User: The target is Ferrous iron transporter FeoA-like domain-containing protein.

Target sequence: MTLRDCPRAMRVVVDGVDLDERHRFRLCEIGLAPGAGLRVVQRGAFGGRVIAFGDERVAVDGATARAVRVRFAQDEHTQDDVA

Starting binder: GLERIFREAGIDPAADVETLRAAFRISFSELREILRRTARSLGYEPRHARQVLVNLGDNPVGFAALVVDAARSRGYDPRAFYRAFIAQVEAALR

Folding the sequences together gives this model.
Amino acid sequence: MTLRDCPRAMRVVVDGVDLDERHRFRLCEIGLAPGAGLRVVQRGAFGGRVIAFGDERVAVDGATARAVRVRFAQDEHTQDDVA
Amino acid sequence: GLERIFREAGIDPAADVETLRAAFRISFSELREILRRTARSLGYEPRHARQVLVNLGDNPVGFAALVVDAARSRGYDPRAFYRAFIAQVEAALR
């Protein structure tokens, strides 16, 4: 699935970034690369997403959200919920 | 749509196209600092200002939407945050 499809609050890991090398490099500079863990915290108005990423929040546009592939990080679906 | 969302937020991205376009050329590291200064200028907690905006579509209107999204994710006032962000970008470009 992609960031566009990812449910809110689910812990996911970046599986790949389907962008050209220049754009992948720019995202890699902020740590958004295969193996990075994140959560979607908000859906944006234009198909964009706001993600929680380490101690940062990153707002990505819809084109980026469709290009970043993710998978569930663990068999647990939320990290802040004991129920 | 788009026009309604900006009208409800009380912003006009068309008036800021040159500033928004210039913001595309700012590194993510500089944008993070600008966002931090923007939050601080409005009395928001600076530790929440560790944010990055990623607009790969090279669209000034889309970039304005990212600023609104970032503000909403932190519970900031979108209009005030957007206007302060524009001011901070303009200051950084001097």

Advisor: Every structure described here, and every gain, loss or lack of change, is a computational estimate rather than a measurement.

User: With the starting binder as the baseline, what does V52D+L56N do?

Advisor: Binder V52, on a strand, touches target I30 and V58 and pairs with the backbone of target R57 and A59. Binder L56, in a loop, rests against target L19, H23 and T64. The candidate is expected to reduce affinity, and no reliable pose emerges. Polar groups probably suit these largely nonpolar patches poorly, though neither replacement can be blamed alone.

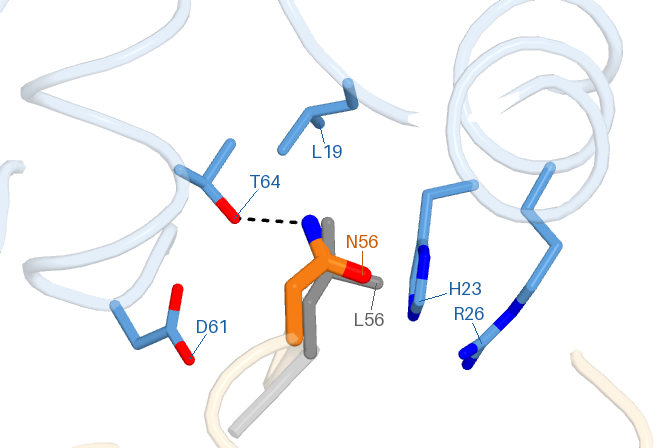
L56N is shown with target L19, H23, R26, D61 and T64, the old side chain in gray, the new in orange and target residues in blue. In every panel, a dashed line is a polar contact in that particular model; a bond that most other predictions lack is treated as absent in the text.

User: What about R74L?

Advisor: Binder R74, in helix 4, lies against target R57 despite their like charges. Leucine is expected to reduce affinity, so arginine stays. The candidate's placement is uncertain, leaving it unclear why removing an apparent repulsion hurts.

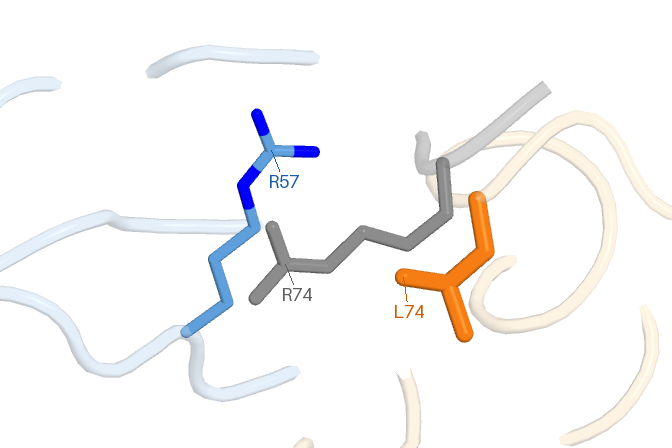
R74L is shown beside target R57.

User: And L66K?

Advisor: Binder L66, also in helix 4, covers target A59, V60 and D61. A large reduction in affinity is expected. There is no dependable pose, but burying a charge against the target's strand is a likely cost.

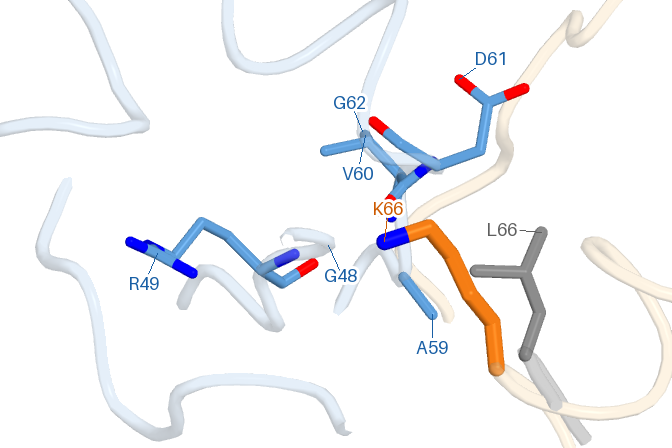
L66K is overlaid on the baseline's pose, with target G48, R49, A59, V60, D61 and G62.

User: How does L66F+R74V compare?

Advisor: This replaces both the leucine over target A59 to D61 and the arginine beside target R57. The pair is expected to reduce affinity, and cannot be placed with confidence. Phenylalanine may be too bulky, but losing binder R74 could be enough, given R74L.

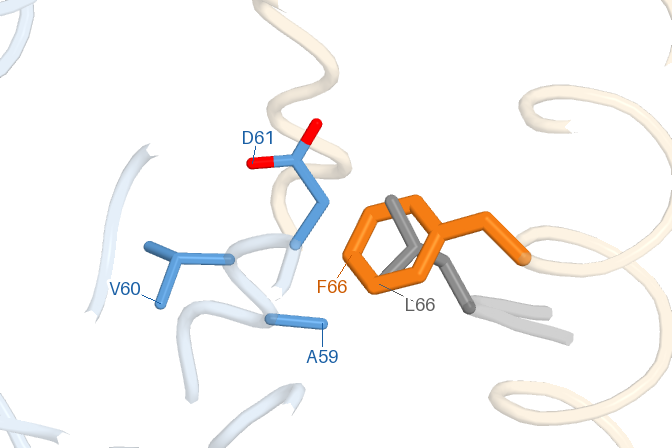
L66F is shown with target A59, V60 and D61.

User: What happens with S73F?

Advisor: Binder S73, in helix 4, touches target V50 and makes backbone hydrogen bonds to target Q42 and R57. Expected affinity is about the same, so the baseline stands. The ring meets target V41, Q42, V50 and R57, but those hydrogen bonds and some packing elsewhere disappear, perhaps cancelling the benefit.

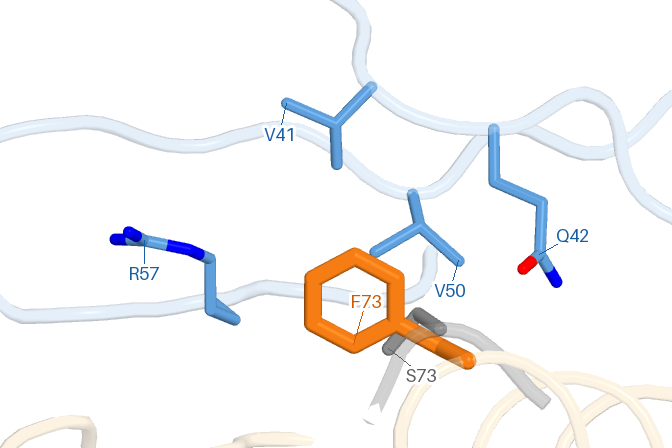
S73F is shown among target V41, Q42, V50 and R57.

User: And with D69Y?

Advisor: Binder D69, in helix 4, makes a backbone hydrogen bond to target Q42. Tyrosine is expected to reduce affinity. No trustworthy pose results; the ring may be too large for this close approach to the target.

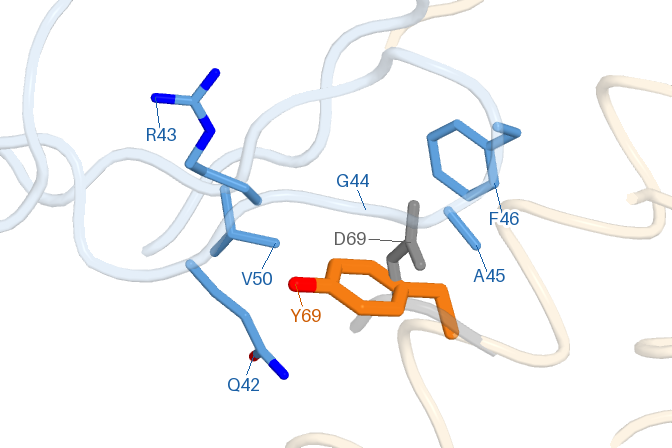
D69Y is shown with target Q42, R43, G44, A45, F46 and V50.

User: What does L2V do?

Advisor: Binder L2, in the N-terminal loop, leans on target F46. Affinity is expected to hold steady, and the replacement is not kept. Valine still reaches that ring, suggesting that a smaller nonpolar group suffices.

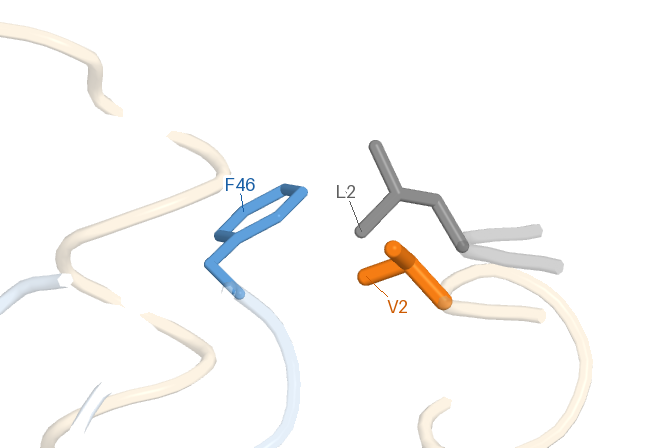
L2V is shown beside target F46.

User: How about N55S?

Advisor: Binder N55, in the loop after the strand, only grazes target D61. Serine is expected to reduce affinity, and leaves the pose unresolved. So faint a contact explains little, though asparagine might help shape the loop.

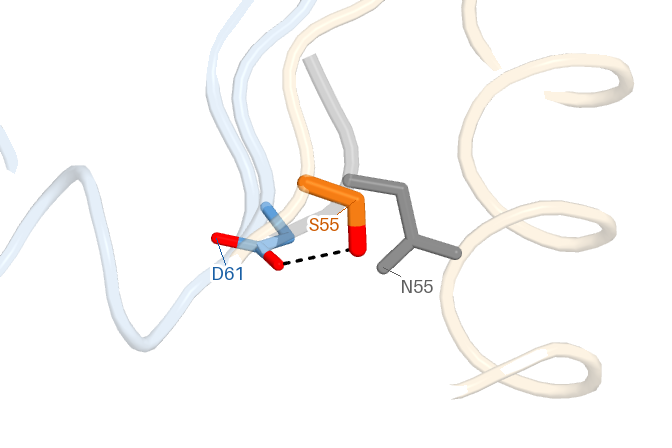
N55S is shown beside target D61.

User: And L2I?

Advisor: This again replaces the leucine against target F46. No appreciable change in affinity is expected, so leucine remains. Isoleucine keeps the contact, and the position seems indifferent among these three aliphatic residues.

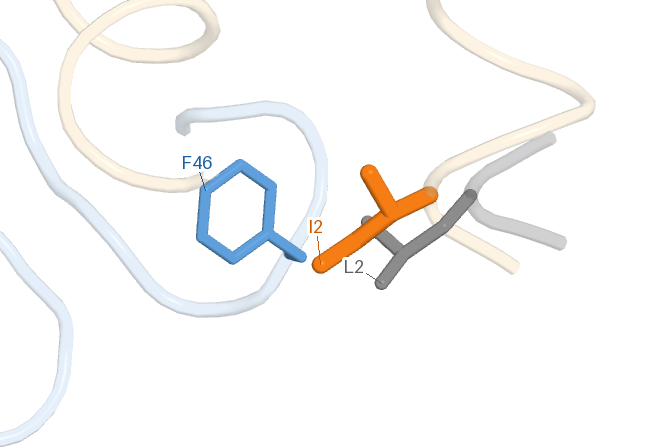
L2I is shown with target F46.

User: What is the effect of F24Q?

Advisor: Binder F24, in helix 2, has only marginal contact with target R26. Glutamine is expected to enhance affinity greatly, and this candidate becomes the baseline. Q24 has no persistent target contact. Binder D69 gains a hydrogen bond to the backbone of target A45, but that also appears with the neutral S73F and L2V, so the contacts do not explain the gain. A polar residue may simply suit this part of the binder better.

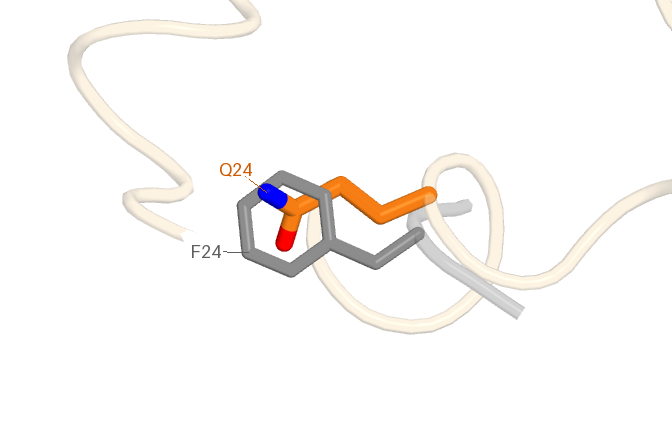
F24Q is shown with no target residue near enough to draw.

User: What about Q51V?

Advisor: Binder Q51, just before the strand, brushes target E56 and R57. This replacement is expected to reduce affinity. Valine only skims target R57, and binder S73 loses its hydrogen bond to that residue, possibly reflecting a small shift in docking.

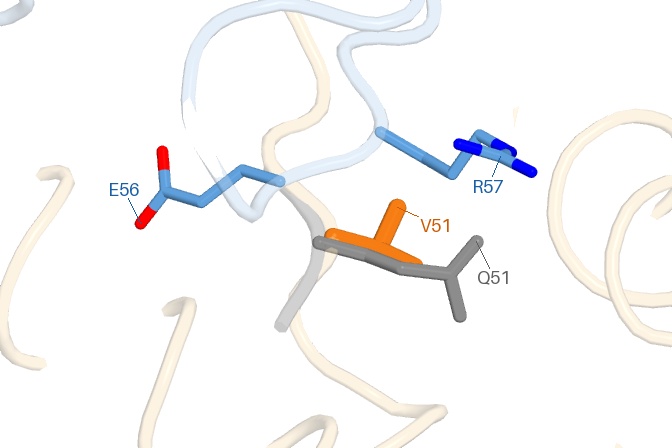
Q51V is shown with target E56 and R57.

User: And L53R?

Advisor: Binder L53, on the strand, scarcely reaches target A59. Arginine is expected to reduce affinity sharply. No convincing pose is available to explain this; leucine may support the binder's own fold and hold the strand in place.

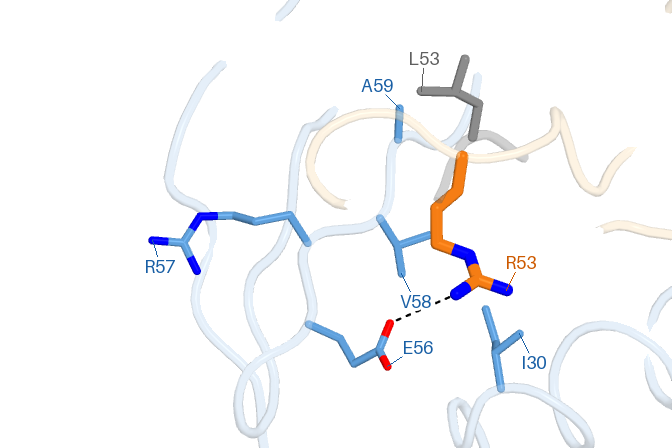
L53R is shown with target I30, E56, R57, V58 and A59.

User: How does R50V+G62E fare?

Advisor: Binder R50, in a loop, lies against target D55 and E56 and pairs with the backbone of target R57. Binder G62, in helix 4, has no consistent target contact. Together the replacements are expected to enhance affinity, and both enter the baseline.

Binder V50 now touches target R57, V58 and A59, while binder Q51 takes over the backbone pairing with R57. Binder E62 meets target F46, despite the like charge of target D61 nearby, and binder F6 also reaches that ring. The added packing may account for the gain, but the two contributions cannot be separated.

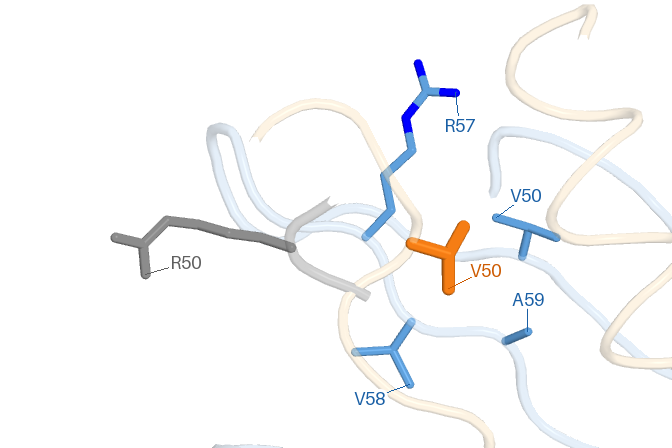
R50V is shown with the old binder overlaid on the new pose, beside target V50, R57, V58 and A59.

User: What does E3P do?

Advisor: Binder E3, in the N-terminal loop, makes no lasting contact with the target. A large enhancement of affinity is expected, making this the baseline. Proline settles against target F46, probably adding nonpolar cover while stiffening the approach to helix 1.

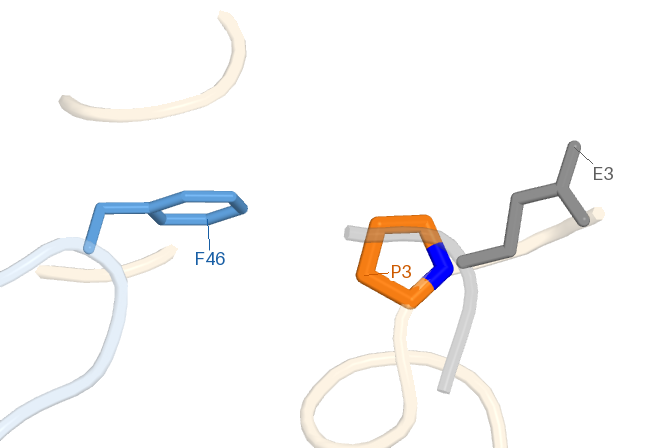
E3P is shown beside target F46.

User: And Q51E?

Advisor: Binder Q51 now rests on target E56 and pairs with the backbone of target R57. Glutamate is expected to reduce affinity, so glutamine stays. Both contacts survive, which points to repulsion from target E56 as the likely cost.

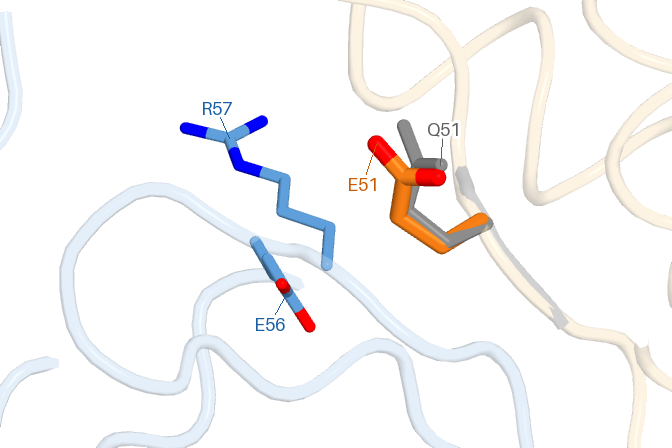
Q51E is shown with target E56 and R57.

User: What about V54I+A64F?

Advisor: Binder V54, on the strand, nestles against target L27, V60 and T64 and pairs with the backbone of target A59 and D61. Binder A64, in helix 4, has no stable target contact. The candidate is expected to reduce affinity substantially and is set aside.

Isoleucine keeps the pairing but trades target T64 for I30, and F64 gains no steady contact. Binder P3, I5 and F6 lose their hold on target A45 and F46. Extra bulk at either position could be displacing the binder's N-terminal end.

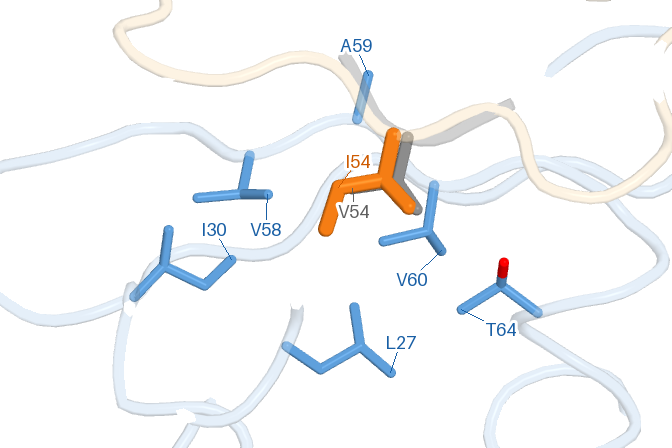
V54I is shown with target L27, I30, V58, A59, V60 and T64.

User: Which design is best overall?

Advisor: The one carrying F24Q+R50V+G62E+E3P, which together are expected to enhance affinity greatly over the start. Its interface is predicted with confidence.

Final binder: GLPRIFREAGIDPAADVETLRAAQRISFSELREILRRTARSLGYEPRHAVQVLVNLGDNPVEFAALVVDAARSRGYDPRAFYRAFIAQVEAALR

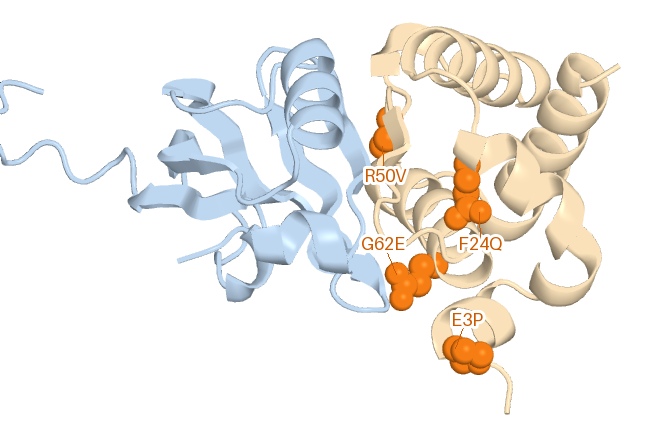
The whole final complex shows the target in pale blue and the binder in pale orange, with side chains that differ from the start as orange spheres.

User: What does this target want from a binder?

Advisor: The predictions favor backbone pairing with target R57, A59 and D61, supplied by binder Q51, V52 and V54, surrounded by aliphatic side chains. Binder V50, V52, V54 and L66 cover the target's stretch from R57 to D61, while binder L56 reaches target L19, H23 and T64. A second patch, target A45 and F46, takes mostly nonpolar cover from binder P3, I5, F6, V61, E62 and A65.

They also favor keeping binder N55 and D69, which hydrogen-bond to target D61 and A45 respectively, along with R74 and glutamines at 24 and 51. Binder F28 lies on target R26 and I30, and binder R32 forms a salt bridge with target E56, though neither is varied here.

The predictions disfavor positive charge in place of binder L53 or L66, an acid or valine at 51, and tyrosine at 69. Polar residues at 52 and 56, and added bulk at 54 and 64, also look unfavorable, with the evidence coming only from paired replacements.